# Tuning a nanobody against desulfoferrodoxin

A leucine sits in a short loop framed by two cysteines on desulfoferrodoxin, offering a greasy side chain right beside a charged glutamate. This loop is part of the site for our binder, a 124-residue nanobody. Every structure here is a prediction, and every binding outcome is inferred from those structures rather than measured.

Target sequence: MVSFYRCELCGNIVGLIKNGGGQLVCCGKHMTKLDANSTDAAQEKHVPLAERKDDKIYVKVGSAEHPMADEHYIEWIAVVTEKGTERVSLSPGEKPEAVFVDKGKATVYAYCNLHGLWKIEI

Starting nanobody: QVQLVETGGGLVQPGGSLRLSCTASGFNFEYFAMNWVRQAPGKGLEWLSGITGIRGATSYADSVKGRFTISRDNAKNTLYLQMNSLQPDDTAVYFCARDKRGYIGQSVEYLAYWGQGTQVTVSS

Predicted starting complex, target first:
């Protein structure tokens, strides 16, 4: 299981692979633990859709396609399973999509630079 | 086209207060971090404070921490700087500036668009 944290000043995002009970600090302040699906923004553009086919997971963000503009885009998509984490970075101008190997029960994350972390369990 | 217009400068006595405003147009104001910068006579640019757009996180240079307060009203496309306990060495042209992104770089190097500035003079 992976938890994501963000610096509210500089925007650094870290994934906490092992929780040892310590505190994460960036820019002199405690980092904010990201709570997925908690931002007041359009659910249909942010919650990822995932389809399993032929031992793969096809992800798009979301049921209505999210913008991919320089100032407002999906920065990355990640799949977290018992066996590990895979992350695909995205740039403005790309489609908000990614394909992963299906390694079983998964949480699929998408991160919007303005509207935060979103997830679906599959 | 991006436009930033500062107002609220003027002459104030030492120990006094002023509130600067910066009205923004030509872009989605809430998407970008906004900053105040000043330039004292004969000196370089000094970054003073920044505020992120949607989340409203703030940062201050040590020289103004505790005396100045940055805020924004995204519904009015307006940035503010409340300046208290002003001293003669706060005399400067004060600029409103937009970061390239939604984050604060805490320096002038990330600032893409600037206003024309407003003069603040602190004198007896």
């Amino acid at each position: 299981m992976v938890s994501f944290y963000r610096c509210e000043l500089c925007g650094n995002i870290v994934g906490l692979i092992k929780n040892g009970g310590g505190q994460l600090v960036c820019c002199g302040k405690h980092m904010t633990k990201l709570d997925a699906n908690s931002t007041d923004a359009a659910q249909e553009k942010h919650v990822p859709l995932a389809e399993r086919k032929d031992d793969k997971i096809y992800v798009k963000v979301g049921s209505a396609e999210h913008p991919m503009a320089d100032e407002h885009y999906i920065e990355w998509i990640a799949v977290v399973t018992e066996k590990g984490t895979e992350r695909v970075s995205l740039s403005p101008g790309e489609k908000p999509e990614a394909v992963f190997v299906d390694k079983g029960k998964a949480t699929v994350y998408a991160y919007c630079n303005l509207h935060g972390l979103w997830k679906i369990e599959i | 086209q991006v436009q930033l217009v500062e107002t609220g400068g003027g002459l104030v006595q030492p120990g006094g207060s002023l509130r600067l405003s910066c009205t923004a147009s030509g872009f989605n104001f809430e998407y970008f971090a906004m900053n105040w910068v000043r330039q004292a006579p004969g000196k370089g640019l000094e970054w003073l404070s920044g505020i992120t757009g949607i989340r409203g996180a703030t940062s201050y240079a040590d020289s103004v921490k505790g005396r100045f307060t940055i805020s924004r009203d995204n519904a009015k496309n307006t940035l503010y700087l409340q300046m208290n306990s002003l001293q003669p060495d706060d005399t400067a042209v004060y600029f409103c500036a937009r970061d390239k992104r939604g984050y604060i770089g805490q320096s002038v190097e990330y600032l893409a668009y600037w206003g024309q500035g407003t003069q603040v003079t602190v004198s007896s």

Numbering runs sequentially along each chain, without an antibody scheme. In the nanobody's first binding loop, CDR1, Y31 rests against target E71 and L114, with F32 also against E71. In CDR2, R55 forms a salt bridge with target E8. In CDR3, Y103 covers target C10 and G11, while I104 makes a backbone-to-backbone hydrogen bond with that leucine, target L9. Each round mutates the current lead, the best design so far, and is compared with it.

## Round 1: A112E

Here's my read on A112E: probably a gain in predicted affinity. Neither alanine nor glutamate at this CDR3 position keeps a steady hold on the target, so the contacts don't explain the gain. The mutation is carried forward.

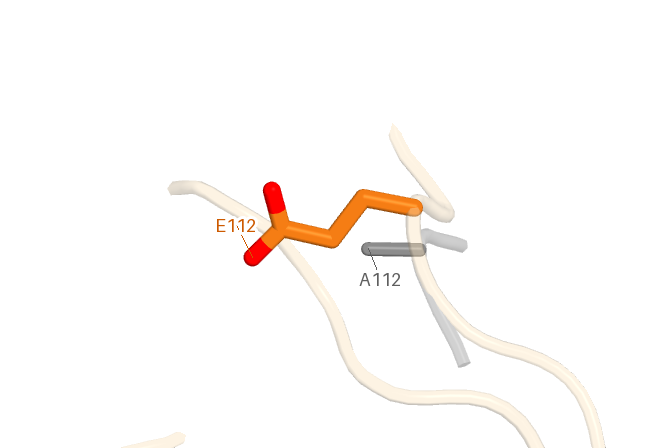
A112E, with the old side chain in gray and the new one in orange; target residues, blue in these close-ups, are too distant to appear here. Only one of the repeated predictions is pictured each time, with dashes for its possible hydrogen bonds; the text follows the consensus of the predictions, so the two can differ.

## Round 2: D99E

Variant D99E gives a large predicted loss of affinity. The CDR3 aspartate has no lasting target contact, yet lengthening it by one carbon leaves the nanobody without a reliable placement. Any effect is presumably indirect, and D99 stays.

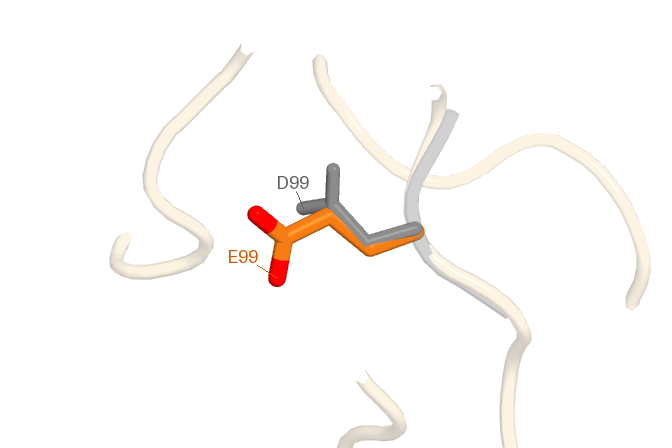
D99E overlaid on the earlier pose, with no target residue near enough to draw.

## Round 3: Y103G

Relative to the current lead, Y103G is predicted to be detrimental to binding. In the lead, this CDR3 tyrosine lies across target E8, L9, C10 and G11. With glycine the pose becomes uncertain, plausibly because the broad ring covering that loop is gone. The tyrosine stays.

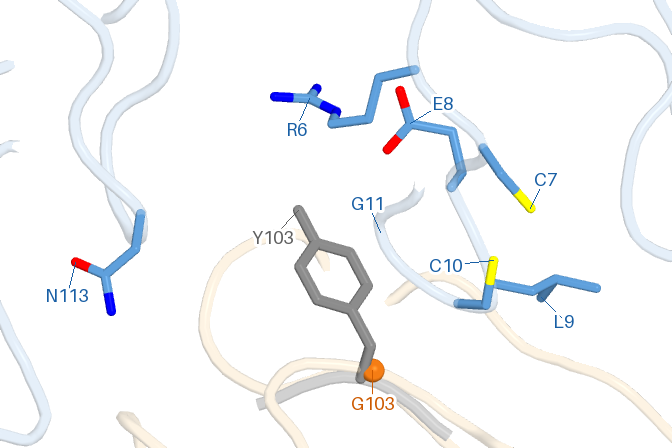
Y103G beside target R6 through G11 and N113.

## Round 4: N28T/Q106G

If N28T/Q106G is introduced, binding is expected to weaken sharply. Beforehand, CDR1's N28 only grazes target E71, and CDR3's Q106 brushes target L9 and C27. Afterward, no convincing pose emerges. Such light contacts hardly explain the loss, and neither mutation can be singled out. Both are dropped.

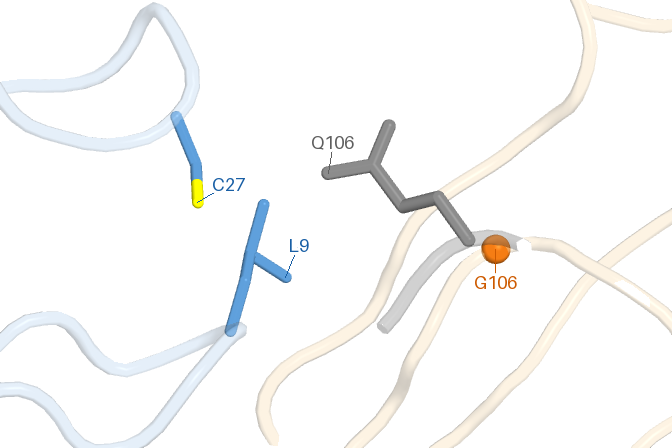
Q106G beside target L9 and C27.

## Round 5: A33G

For the A33G variant, predicted affinity rises. This CDR1 position has no steady target contact either way, but binder T52 now packs against target L9, and binder Y103 gains a hydrogen bond to target Y111. Removing a methyl group may let the neighboring loops settle differently. G33 joins the lead.

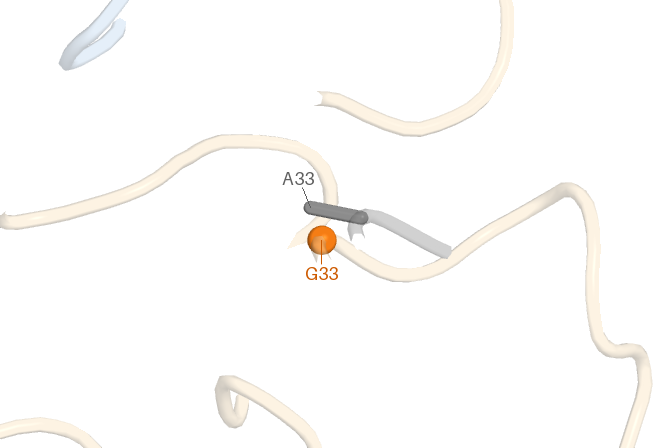
A33G, with no target residue within drawing distance.

## Round 6: Y31R/T58L

In silico, Y31R/T58L should lower affinity. In CDR1, arginine keeps the tyrosine's contact with target L114 but loses target E71, despite their opposite charges. In CDR2, L58 preserves the backbone hydrogen bond to target K29.

Binder F32 also leaves target E71, and binder Y103 loses its bond to target Y111. An aromatic ring may suit position 31 better than a flexible charge, though the two mutations aren't tested separately. Neither is kept.

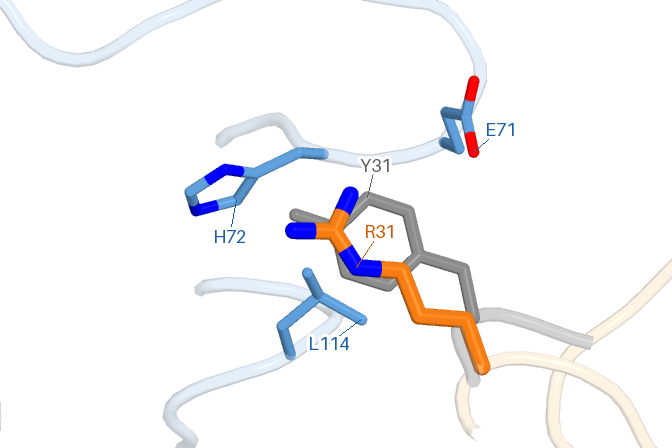
Y31R with target E71, H72 and L114.

## Round 7: D99E/G102P

My read on D99E/G102P is a probable gain in modelled affinity. In CDR3, position 99 still makes no steady target contact, while P102 packs against target L114, which glycine did not. Proline offers a nonpolar ring and may also stiffen the loop.

D99E alone fared badly in round 2, so its effect seems to depend on context, which now includes both G33 and P102. Both new mutations go forward.

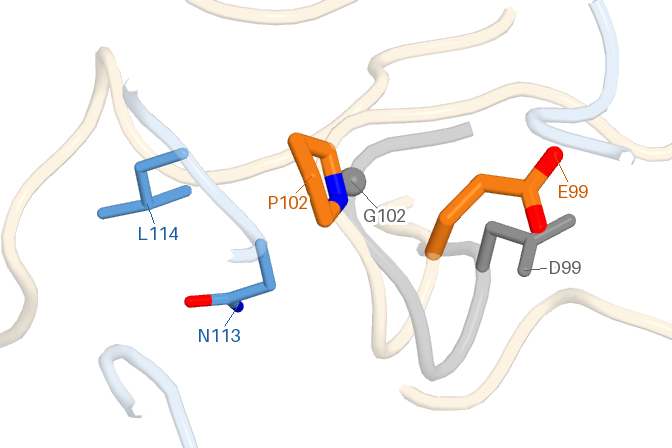
G102P and D99E with target N113 and L114.

## Round 8: P102D/Y103I

Variant P102D/Y103I brings a steep predicted loss. In the lead, P102 touches target L114, while Y103 spans target R6, L9, C10 and G11 and hydrogen-bonds to target Y111. The variant has no dependable pose and is discarded. Placing a charge near leucine could hurt, as could losing the aromatic ring.

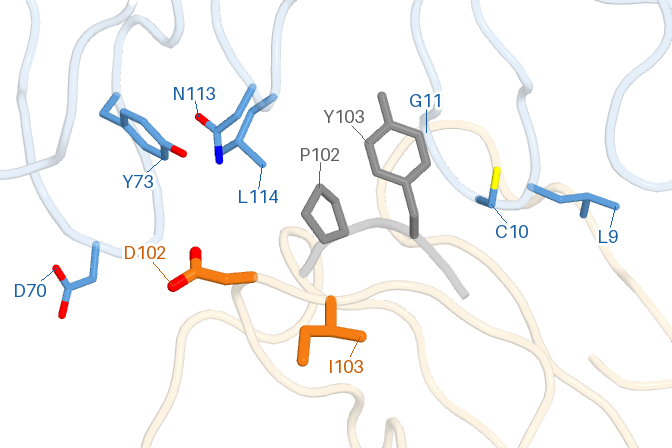
P102D/Y103I overlaid on the earlier pose, near target residues including L9, C10, G11 and L114.

## Round 9: P102L/Y103W

P102L/Y103W is predicted to be highly detrimental to binding. The nanobody can no longer be placed with confidence, so hydrophobicity alone seems insufficient at these CDR3 positions. Leucine lacks proline's backbone constraint, and the bulkier tryptophan lacks tyrosine's hydroxyl. Either could matter, and the lead is unchanged.

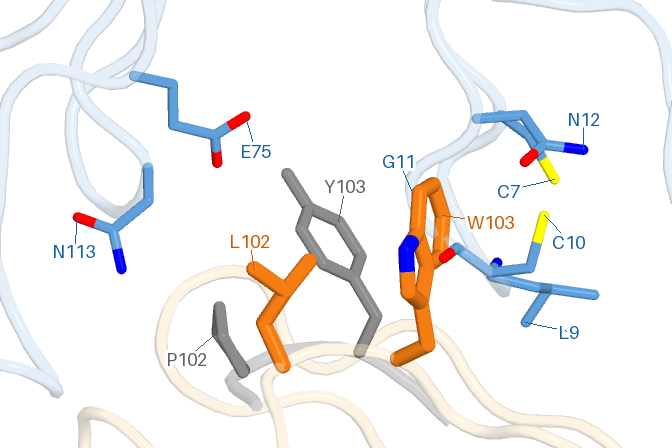
P102L/Y103W on the earlier pose, near target residues including C7, L9, C10 and N113.

## Round 10: Q106M

With Q106M in the binder, binding is expected to stay about the same. The CDR3 glutamine packs against target L9, and methionine keeps that contact while reaching target C27. A nonpolar chain suits those neighbors, but the extra contact brings no clear benefit, so Q106 remains.

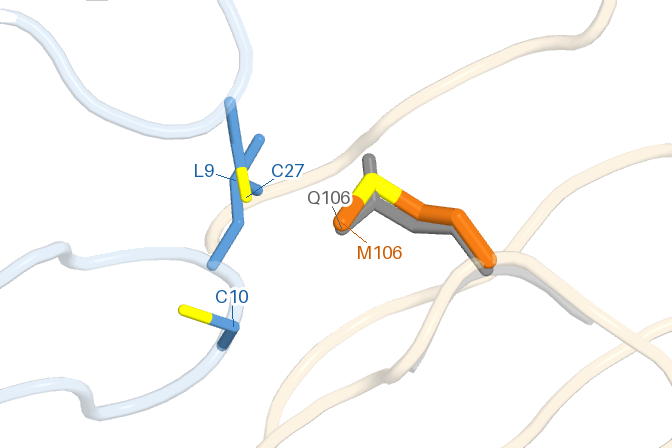
Q106M beside target L9, C10 and C27.

## Round 11: P102R

For P102R, computed affinity falls a long way. Proline's packing against target L114 gives way to an unresolved pose. This single mutation shows that position 102 matters in its own right, perhaps because a compact, rigid residue fits where a long, charged one cannot. Proline stays.

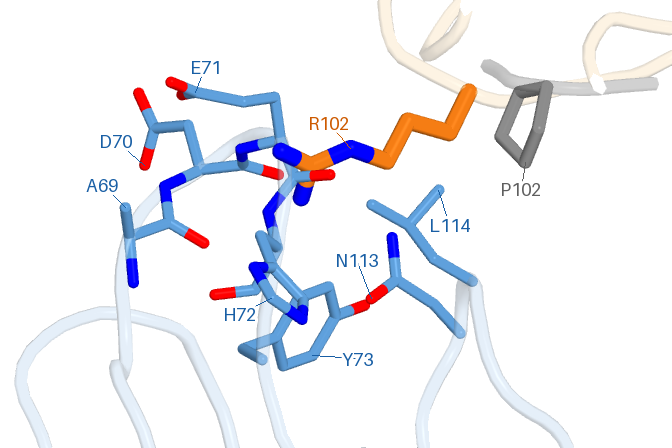
P102R superimposed on the earlier pose, with target A69 through Y73, N113 and L114.

## Round 12: N28R/I54R

In silico, N28R/I54R should lower affinity greatly. In the lead, CDR1's N28 skims target E71 and CDR2's I54 just reaches target L114. With two arginines, no trustworthy pose appears. These margins may have little room for bulky charges, but the cause is unresolved, and the pair is dropped.

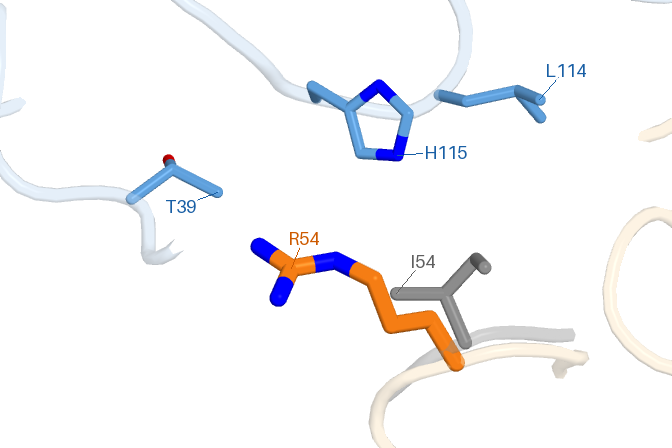
I54R on the earlier pose, beside target T39, L114 and H115.

## Round 13: N28T/Y110G

Here's my read on N28T/Y110G: probably a gain in computed affinity. T28 gives up asparagine's faint touch on target E71, and CDR3 position 110 has no steady target contact before or after. The contacts offer no explanation, but both mutations join the lead. N28T is evidently acceptable here, which casts some suspicion on Q106G in round 4, although the background differs.

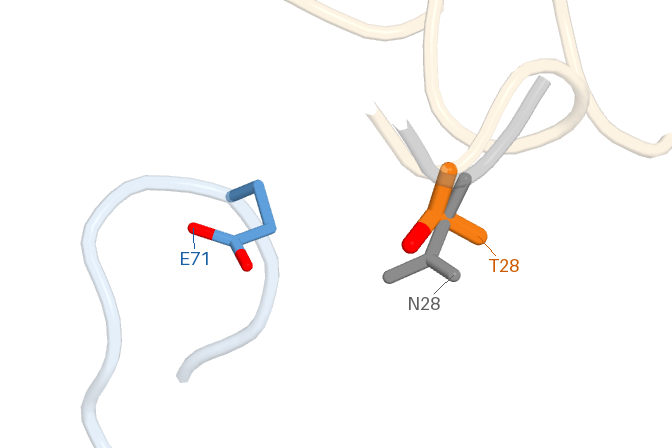
N28T near target E71.

## Round 14: A57V/Q106V

Variant A57V/Q106V shows a predicted affinity loss. In CDR2, V57 adds target L9 to alanine's contact with target E8, while V106 in CDR3 lets go of L9. Two hydrogen bonds also vanish: binder R55 to the backbone of target L114, and the backbone of binder T58 to target K29. The added bulk may nudge CDR2 out of place, though either mutation could be responsible. Neither is retained.

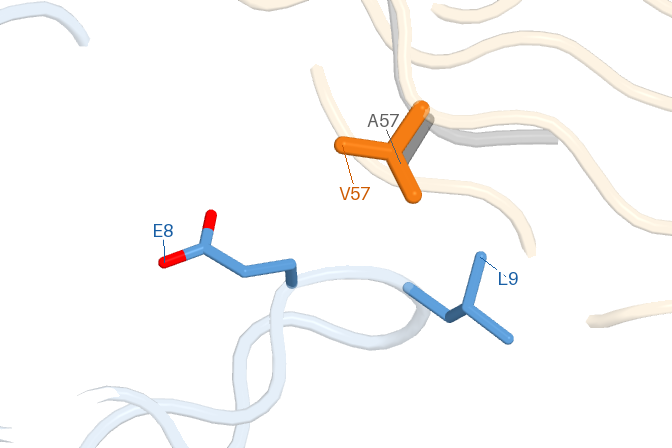
A57V beside target E8 and L9.

## Round 15: Q106M

Relative to the updated lead, Q106M is predicted to be neutral for binding. As in round 10, methionine holds on to target L9 and adds target C27, a reminder that more contact need not make a better design. Glutamine stays.

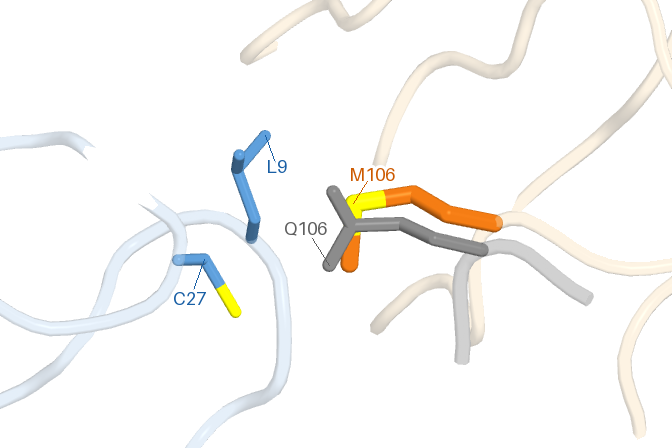
Q106M with target L9 and C27.

## Round 16: P102V/Y103F

If P102V/Y103F is introduced, modelled binding weakens drastically. These mild-looking swaps leave no reliable pose and are rejected. Phenylalanine lacks the hydroxyl that presumably bonds to target Y111, and valine may loosen the loop beside target L114. Their contributions can't be separated.

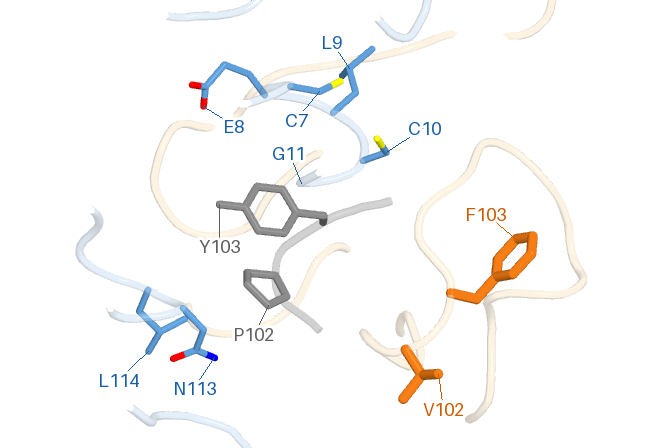
P102V/Y103F overlaid on the earlier pose, with target C7 through G11, N113 and L114.

## Round 17: G105R

For G105R, predicted affinity stays level. Neither residue at this CDR3 position engages the target steadily, which suggests that the arginine can point into solvent. The lead keeps its glycine.

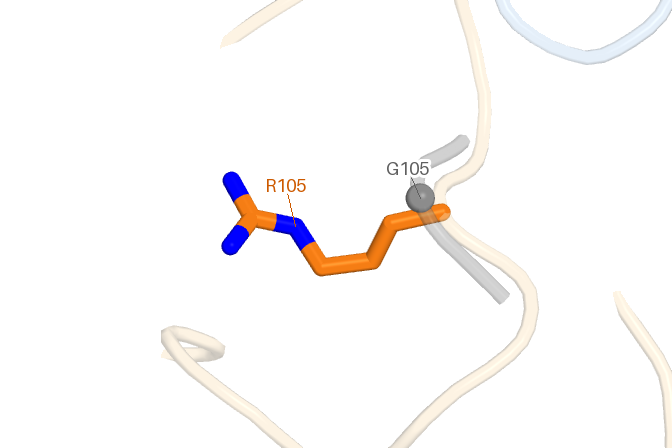
G105R, with no target residue close enough to show.

## Round 18: R101L/I104L

In silico, R101L/I104L should lower affinity severely. In the lead's CDR3, R101 hydrogen-bonds to the backbone of target C10, and I104 both packs on target L9 and pairs with its backbone. The variant finds no credible pose and is dropped. A leucine side chain cannot replace arginine's hydrogen bond, and altered branching at 104 may also disturb the fit.

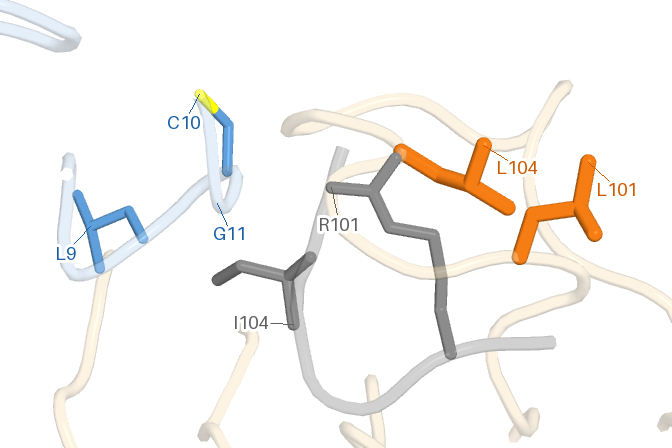
R101L/I104L on the earlier pose, beside target L9, C10 and G11.

## What this target wants

The best design is the lead from round 13, carrying N28T/A33G/D99E/G102P/Y110G/A112E. It is predicted to bind far better than the starting nanobody, with a confidently modelled interface.

Final sequence: QVQLVETGGGLVQPGGSLRLSCTASGFTFEYFGMNWVRQAPGKGLEWLSGITGIRGATSYADSVKGRFTISRDNAKNTLYLQMNSLQPDDTAVYFCAREKRPYIGQSVEGLEYWGQGTQVTVSS

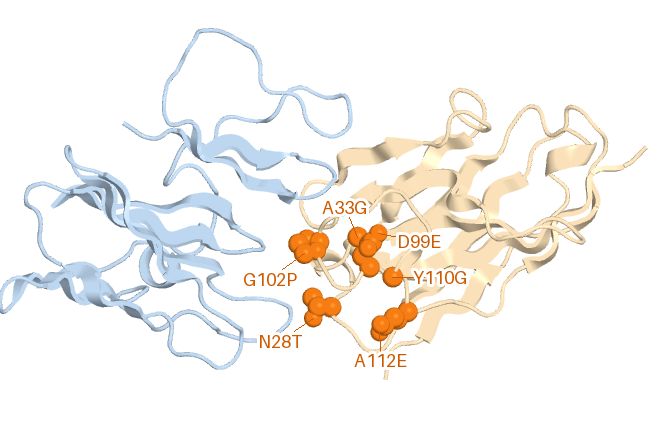
The final complex, with the target in pale blue, the binder in pale orange and side chains that differ from the start as orange spheres.

The predictions favor a CDR3 fitted closely to the target's cysteine loop. That means tyrosine at 103 to cover the loop and bond to target Y111, and proline at 102 against target L114. R101 and I104, tested only together, supply hydrogen bonds to the target backbone. Binder T52, S59 and Q106 also surround target L9, with methionine serving about equally well at 106.

Around this core, the models favor keeping aromatic Y31 and F32 against target E71, positive R55 paired with target E8, a small residue at binder 57, and T58's backbone bonded to target K29. Positions without steady contacts deserve attention too, since glycine at binder 33 and glutamate at 112 each improve predicted binding.

The predictions argue against replacing binder P102 or Y103, even with a pair of similar residues, against adding arginines at 28 and 54 together, and against extra packing that comes at the cost of existing hydrogen bonds.